# Reading a minibinder's interface with NosL

The surface this binder covers on NosL, a nitrous oxide reductase accessory protein from Pseudomonadota, is mostly loops, bordered by strand and helix. It mixes aromatic rings with polar and charged side chains.

Target sequence: MKRRLFLAGLGAACCSRLLHAQALPKPDRKDLCPVCGMLVAKYPNWLATIVWPDGHAHFFDGAKDMFKFLQDLPKYAPGHRAGEISRILVTDFYNLERIDARQAWYVIGSDVYGPMGHEFVPLASKADAGDFQKEHKGRSVLAFDQISPALVAQVDAGKF

Starting binder, 63 residues: MTFEYFLGMSEEELEEYLREYKRKNPDAPPISGRGANEEYLDAFRAFRALSRKRLERRRAEAA

Structure prediction before any mutation:
């Protein structure tokens, strides 16, 4: 009856729905962390993601490897610059939701270990990070821009 | 099992689940990060659910 007219109208709405309902990229079964080489899909609770402007993504089995990648783009993504990145996502510990890494809070030195040992455990808010620090004996609560390469190396080595 | 499944359990049920996991898996790595099999993933989901329930209880008590 009117399905073809509806489909034509939906053509424009489909474009709007694609823009409106942009799905978060998900790793395939075979995707490897570019830093440590582990299968990312085995550690969904630790998933971190960097999305580039053309829509391709790099996946990580934890925030620590994501920070190593971000802090050495000439090594891991030659020709790419941090200012180009469309989205950075980490997985919130309490809700297992993918959240904006730049707005997240990170706890180090807790009794919660990631797939690669000591880890930056992401939390959705400073209040959540404070509660996590208390519950899990965390040493420090950090914002995204407080995480230097020296700190990443210290956490990786267990020397913090 | 899903994270939502474990969120439906009480703190006591989650604690018992984790005790049972440790009893059955005495040589398993710490729940928080080193195993990748399906039983570990369920134990990790239970561990996170317990942490969240304890958080919610502490916040309710502080209110």
């Amino acid at each position: 009856m009117k399905r073809r007219l509806f489909l034509a109208g939906l053509g424009a709405a489909c474009c709007s729905r694609l823009l409106h309902a942009q799905a978060l990229p998900k790793p395939d079964r075979k995707d490897l962390c570019p830093v440590c080489g582990m299968l990312v899909a085995k550690y969904p609770n630790w998933l971190a993601t960097i999305v580039w402007p053309d829509g391709h993504a790099h996946f990580f089995d934890g925030a620590k490897d994501m920070f190593k990648f971000l802090q050495d783009l000439p090594k891991y993504a030659p020709g790419h610059r941090a200012g180009e990145i469309s989205r950075i996502l980490v997985t919130d510990f309490y809700n297992l939701e993918r959240i904006d890494a730049r707005q997240a809070w990170y706890v180090i030195g807790s009794d919660v270990y990631g797939p690669m040992g000591h880890e930056f455990v992401p939390l959705a808010s400073k209040a959540d990070a404070g509660d996590f620090q208390k519950e899990h004996k965390g040493r420090s609560v950090l914002a995204f821009d407080q995480i230097s390469p020296a700190l990443v190396a210290q956490v990786d080595a267990g020397k913090f | 099992m899903t994270f939502e499944y474990f969120l439906g359990m009480s703190e006591e049920e989650l604690e018992e689940y984790l005790r049972e996991y440790k009893r059955k898996n005495p040589d398993a790595p710490p729940i928080s990060g080193r195993g990748a099999n399906e039983e570990y993933l369920d134990a990790f989901r239970a561990f996170r659910a317990l942490s969240r329930k304890r958080l919610e209880r502490r916040r309710a008590e502080a209110a």

All structures and binding effects here are computed rather than measured, and may be mistaken. Each mutant is compared with the reference, the best design so far. The first reference is the starting binder, which the model cannot place confidently on the target.

## L to I at position 41, R to I at position 52, L to I at position 55

What do these mutations do to predicted affinity? They lower it. All three put β-branched side chains, which helices tend to disfavor, into the binder's third helix. Neither design docks convincingly, so contacts offer no explanation.

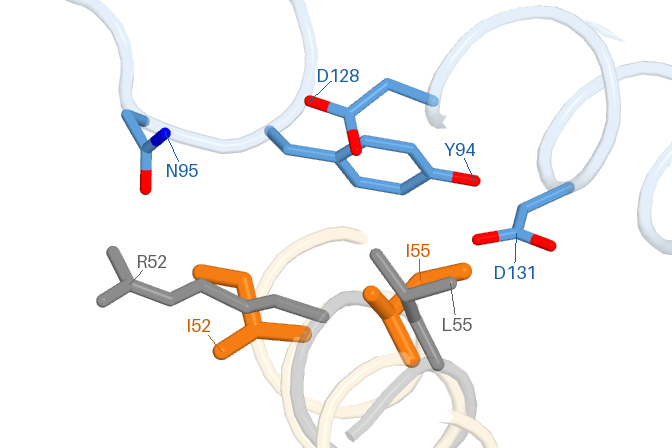
Binder positions 52 (R to I) and 55 (L to I) near target Y94, N95, D128 and D131, with old side chains gray, new ones orange and target residues blue. These views use one predicted model apiece and draw its polar contacts as dashes; the text follows the consensus of the predictions, so the two can differ.

## F to L at position 3, F to V at position 44, R to W at position 48, R to N at position 59

Is this set neutral for predicted binding? No, it is detrimental. It removes two phenyl rings and two positive charges while adding a bulky tryptophan, but placement remains uncertain and the cause unknown.

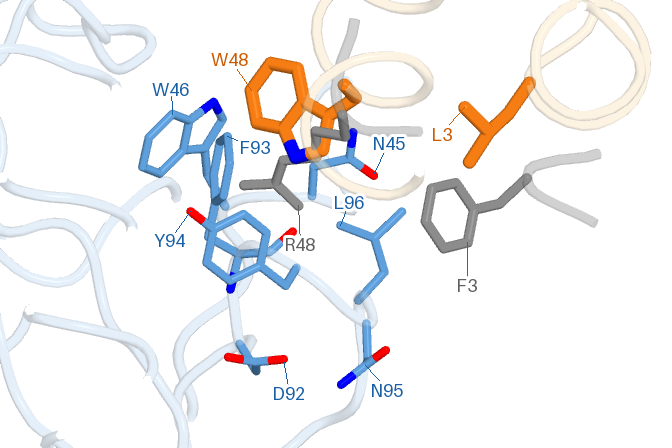
Binder positions 3 (F to L) and 48 (R to W) near target N45, W46, F93 and L96.

## F to Y at position 3, F to T at position 44, L to F at position 55

Would this mutant be worth ordering? Yes, predicted binding improves, and it becomes the reference. A defined interface appears. In the binder's first helix, Y3 rests against target L96. In its third, F55 lies against target Y94 and D128, while T44 makes no lasting contact. The rings may supply useful packing, but no mutation can take sole credit.

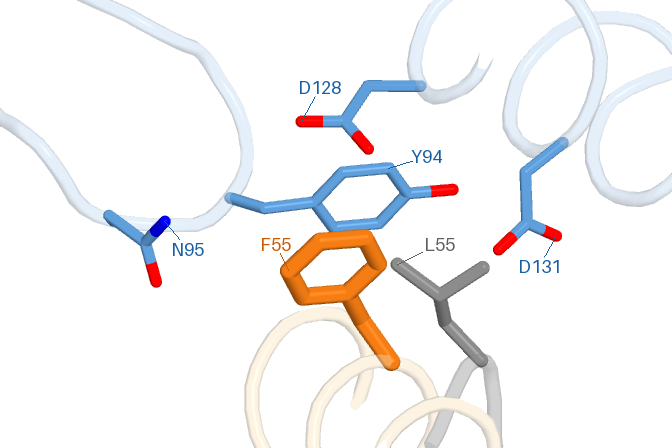
Binder position 55 (L to F) near target Y94, N95, D128 and D131.

## Y to F at position 3, E to P at position 38

Is this pair favorable? No, the prediction is unfavorable, and the binder's placement becomes uncertain. Binder Y3, which touched target L96, loses only a hydroxyl. Binder E38 had no steady contact, but proline restricts the backbone and may disturb the third helix.

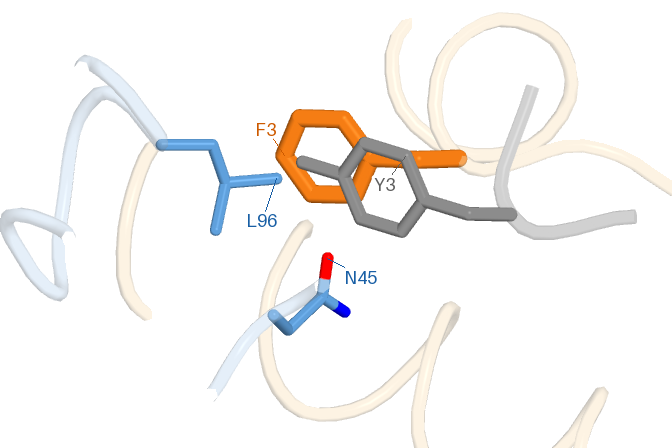
Binder position 3 (Y to F) near target N45 and L96.

## Y to A at position 3, F to Y at position 47, F to V at position 55, R to Y at position 58

How would a binder differing only by these mutations compare? Its predicted affinity is lower, with no reliable pose. The rings at binder positions 3 and 55 disappear, and F47, which met target V112 and H136, gains a hydroxyl. Binder R58 had hydrogen-bonded to target Y94 and formed salt bridges with D131 and E135, which tyrosine cannot reproduce.

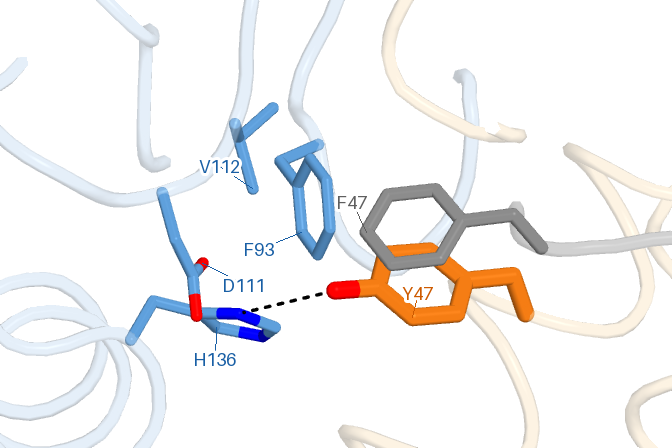
Binder position 47 (F to Y) near target F93, V112 and H136.

## A to S at position 36, S to E at position 51

What does this pair do to predicted affinity? It raises it greatly, and both mutations carry forward. Binder S51 touched target F93; the longer E51 also reaches Y94 and hydrogen-bonds to H136. Binder loop residue 36, which grazed target K42, now brushes Y43 too. Elsewhere, binder F47 gains target F93, and F55 gains D131. Glutamate's reach is a plausible cause, though it is not tested alone.

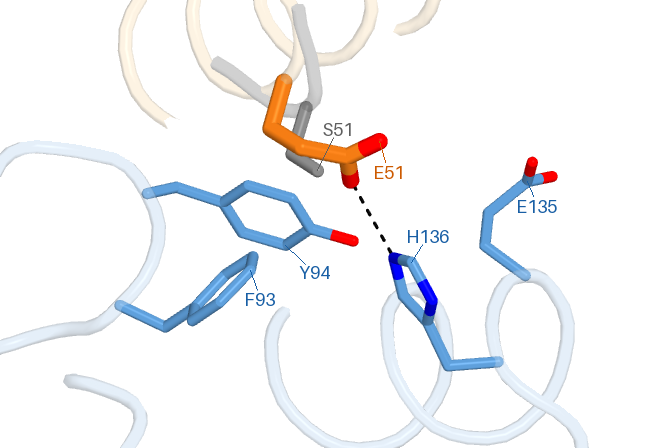
Binder position 51 (S to E) near target F93, Y94, E135 and H136.

## S to E at position 32, F to L at position 47, E to R at position 51

Are these mutations neutral? No, they are predicted to be very detrimental, leaving no dependable pose. Binder loop residue S32 sat against target V112 and Y113, hydrogen-bonding to the Y113 backbone, where glutamate may not fit. The binder also loses its ring against target F93 and reverses the charge facing H136.

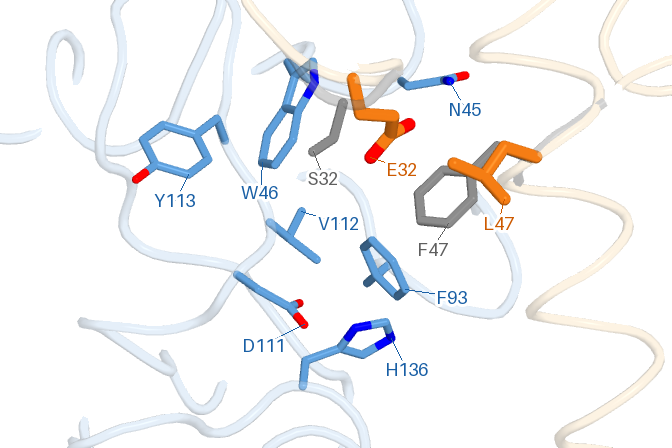
Binder positions 32 (S to E) and 47 (F to L) near target F93, V112 and Y113.

## R to Y at position 48, E to L at position 56, R to Y at position 58

Would this mutant bind better or worse? Far worse, by prediction, and it no longer docks confidently. Binder R48 lay across target N45, W46 and F93 and hydrogen-bonded to the F93 backbone. Binder R58 paired with target D131 and E135. Since binder E56 only skimmed target N95, the lost arginines are the likelier cause.

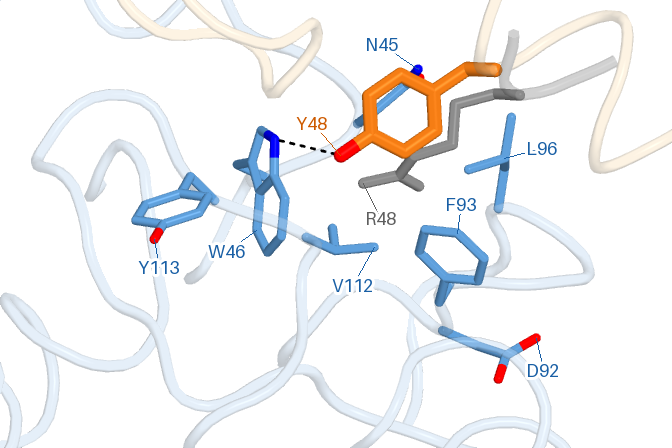
Binder position 48 (R to Y) near target N45, W46, F93 and L96.

## S to H at position 32, G to Q at position 33, L to V at position 41, R to Q at position 59

Is this combination favorable? No, it is computed to be strongly unfavorable, with no settled pose. Binder S32 and G33 both hydrogen-bonded to the backbone of target Y113, a close approach that larger residues may block. Binder L41's packing on target Y43 and R59's salt bridge with target D128 are also at stake.

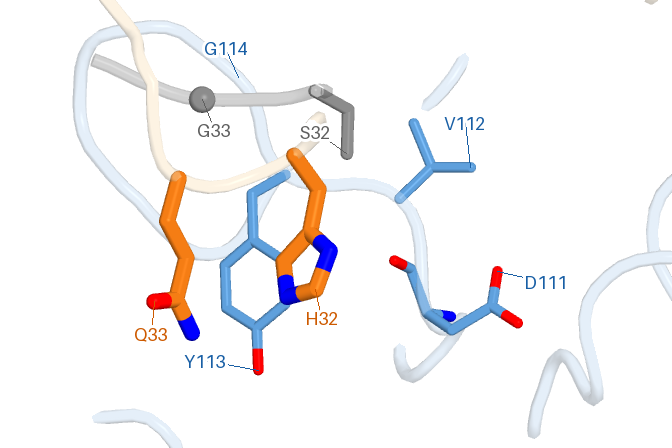
Binder positions 32 (S to H) and 33 (G to Q), overlaid on the reference pose near target V112, Y113 and G114.

## S to I at position 32, G to L at position 33

How does a binder with just these changes compare? Its predicted affinity is much lower, and its position is again uncertain. This time only the binder loop beside target Y113 changes. Hydrophobic replacements fail as the polar ones did, suggesting that this stretch needs small size or glycine's flexibility.

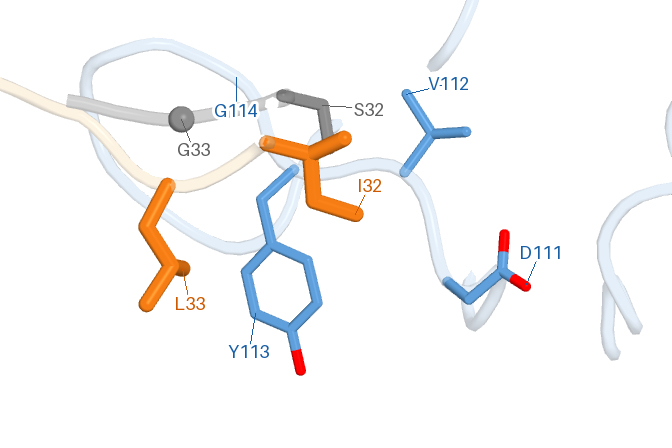
Binder positions 32 (S to I) and 33 (G to L) near target V112, Y113 and G114.

## R to M at position 34

What does this mutation do to predicted affinity? It raises it, giving a new reference. In the binder's loop, R34 hardly reached target G114 and G117, whereas M34 settles against Y113, P115 and G117. A flexible nonpolar chain probably suits this uncharged surface better. Binder S32 also gains a backbone hydrogen bond to target W46, while E51 loses touch with target Y94.

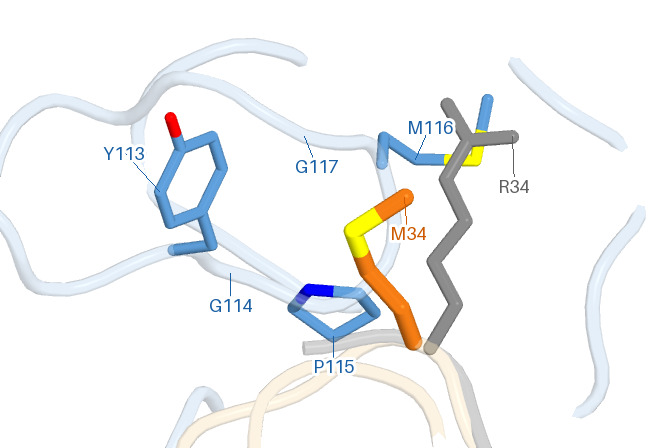
Binder position 34 (R to M) near target Y113, P115 and G117.

## M to Q at position 34, R to D at position 52, F to L at position 55

Is this set neutral? No, predicted binding falls sharply and no clear pose remains. Binder position 34 turns polar beside target P115. Binder R52 and F55, both against target Y94, shrink, and the aspartate adds negative charge near an acidic surface. Their effects cannot be separated.

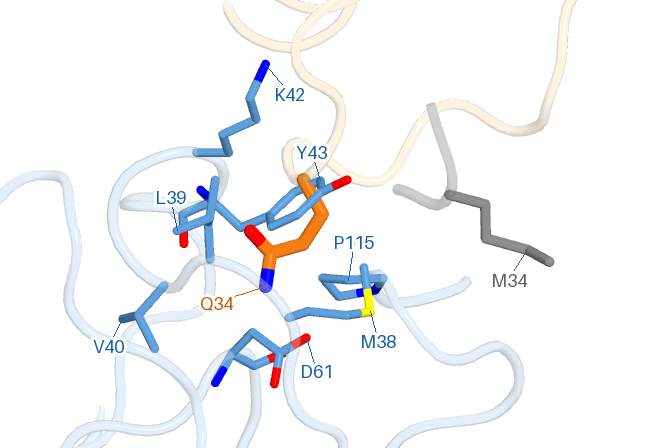
Binder position 34 (M to Q), overlaid on the reference pose near target K42, Y43 and P115.

## F to K at position 47, E to S at position 51, F to L at position 55

Should this mutant be ordered over the reference? No, predicted binding drops steeply, although it still docks. Binder K47 loses the contact that phenylalanine made with target F93. Binder S51 keeps target F93 and the H136 hydrogen bond, and L55 keeps target Y94 and D131 but not D128. Other contacts shift too, but the missing ring at 47 is a reasonable suspect.

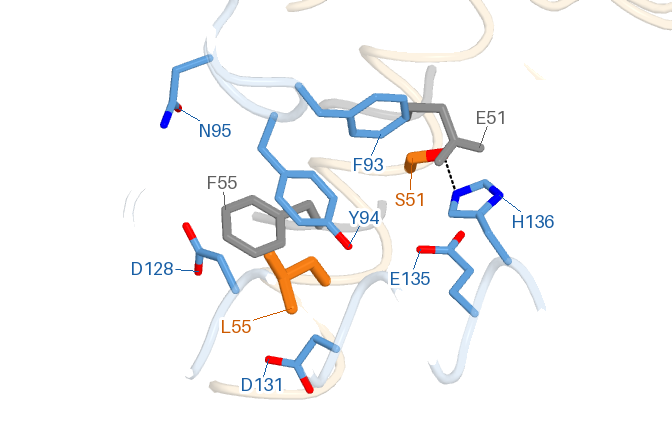
Binder positions 51 (E to S) and 55 (F to L) near target F93, Y94, D131 and H136.

## E to Y at position 51, E to Q at position 56

Is this pair favorable? No, it is predicted to be highly unfavorable, and docking becomes unreliable. Binder E56 was peripheral, just grazing target N95. More probably, a rigid tyrosine fits poorly where binder E51 lay against target F93 and hydrogen-bonded to H136.

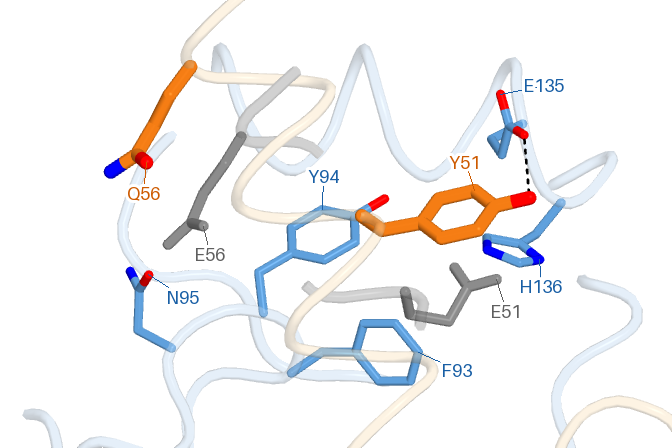
Binder positions 51 (E to Y) and 56 (E to Q) near target F93, N95 and H136.

## Y to F at position 3, N to D at position 37, T to D at position 44, F to L at position 55

How would this mutant compare? Its predicted affinity is higher, and it becomes the reference. Binder T44 merely brushed target N45, but D44 hydrogen-bonds to it. Binder F3 touches target N95 as well as L96, L55 holds target Y94 and D131 without D128, and position 37 still makes no steady contact. Binder S36 now packs against target K42 and Y43, and L41 against P44, while S32 loses target V112 and W46.

Credit cannot be divided, but F3 and L55 are evidently tolerated here. That points to their companion mutations in the earlier losses.

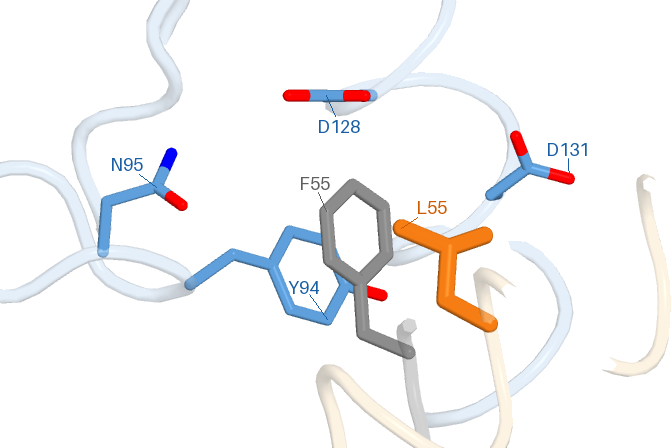
Binder position 55 (F to L) near target Y94, N95, D128 and D131.

## P to Y at position 30, F to L at position 47, E to R at position 51

What do these mutations do to predicted affinity? They lower it greatly. Binder position 30 stays out of steady contact, and L47 still meets target F93. Binder R51 replaces a like-charge approach to target E135 with packing, but loses the H136 hydrogen bond. That bond or the ring at 47 may matter more than relieving repulsion.

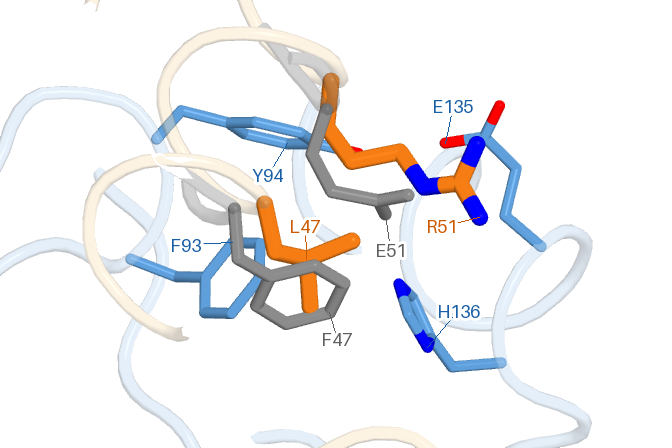
Binder positions 47 (F to L) and 51 (E to R) near target F93, Y94, E135 and H136.

## S to D at position 36, E to L at position 51, L to W at position 55

Is this combination neutral? No, it is modelled as very detrimental. Binder D36 only skims target K42 and Y43, where serine packed. Binder L51 touches target F93 and H136 but cannot hydrogen-bond through its side chain. Binder W55 keeps target Y94 and trades D131 for N95 and D128. The bond from binder D44 to target N45 also disappears, suggesting a shifted fit.

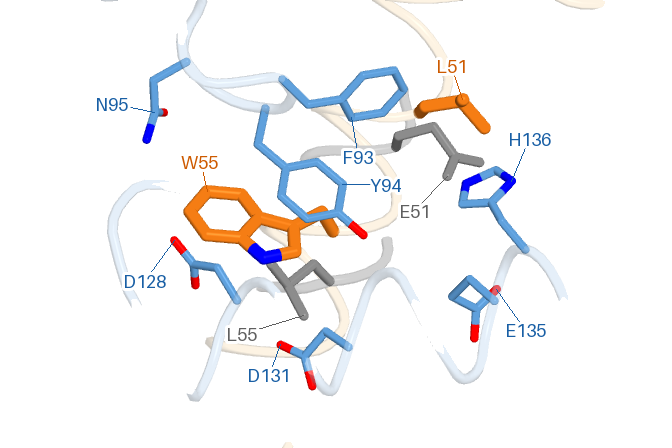
Binder positions 51 (E to L) and 55 (L to W) near target F93, Y94, N95 and H136.

## What this target wants from a binder

The best design carries M34, S36, D37, D44 and E51, with F3 and L55 back at their starting identities. Its interface is confidently modelled, and it is predicted to bind far better than the start.

Final binder: MTFEYFLGMSEEELEEYLREYKRKNPDAPPISGMGSDEEYLDADRAFRALERKRLERRRAEAA

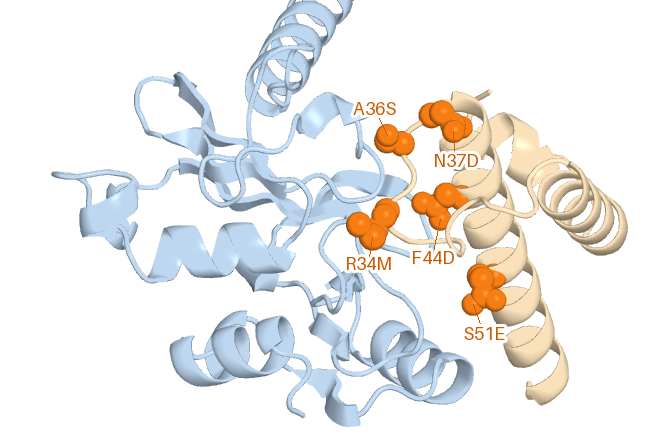
The final complex, with the target pale blue, the binder pale orange and side chains differing from the start as orange spheres.

The predictions favor a binder helix laid across target F93 through L96. Binder F47 supplies a ring against target F93, L55 packs on target Y94, and R45, R48 and R52 lay long side chains along this stretch. Binder F3 adds packing on target N95 and L96 from the first helix.

Polar partners surround this core. Binder D44 and R48 hydrogen-bond to target N45, R52 to N95, and E51 to H136 despite nearby E135. Binder R58 and R59 complement target D128, D131 and E135.

In the binder's loop, the predictions favor small residues at 32 and 33, with G33 bonding to the target Y113 backbone, and serine at 36. Methionine at 34 is the only gain isolated by a single mutation, though its packing is not among the final design's main contacts.

The predictions disfavor bulk at binder positions 32 and 33, replacing F47 or E51, and removing the interface arginines. Most of that evidence comes from combined mutations, so each individual preference remains an inference.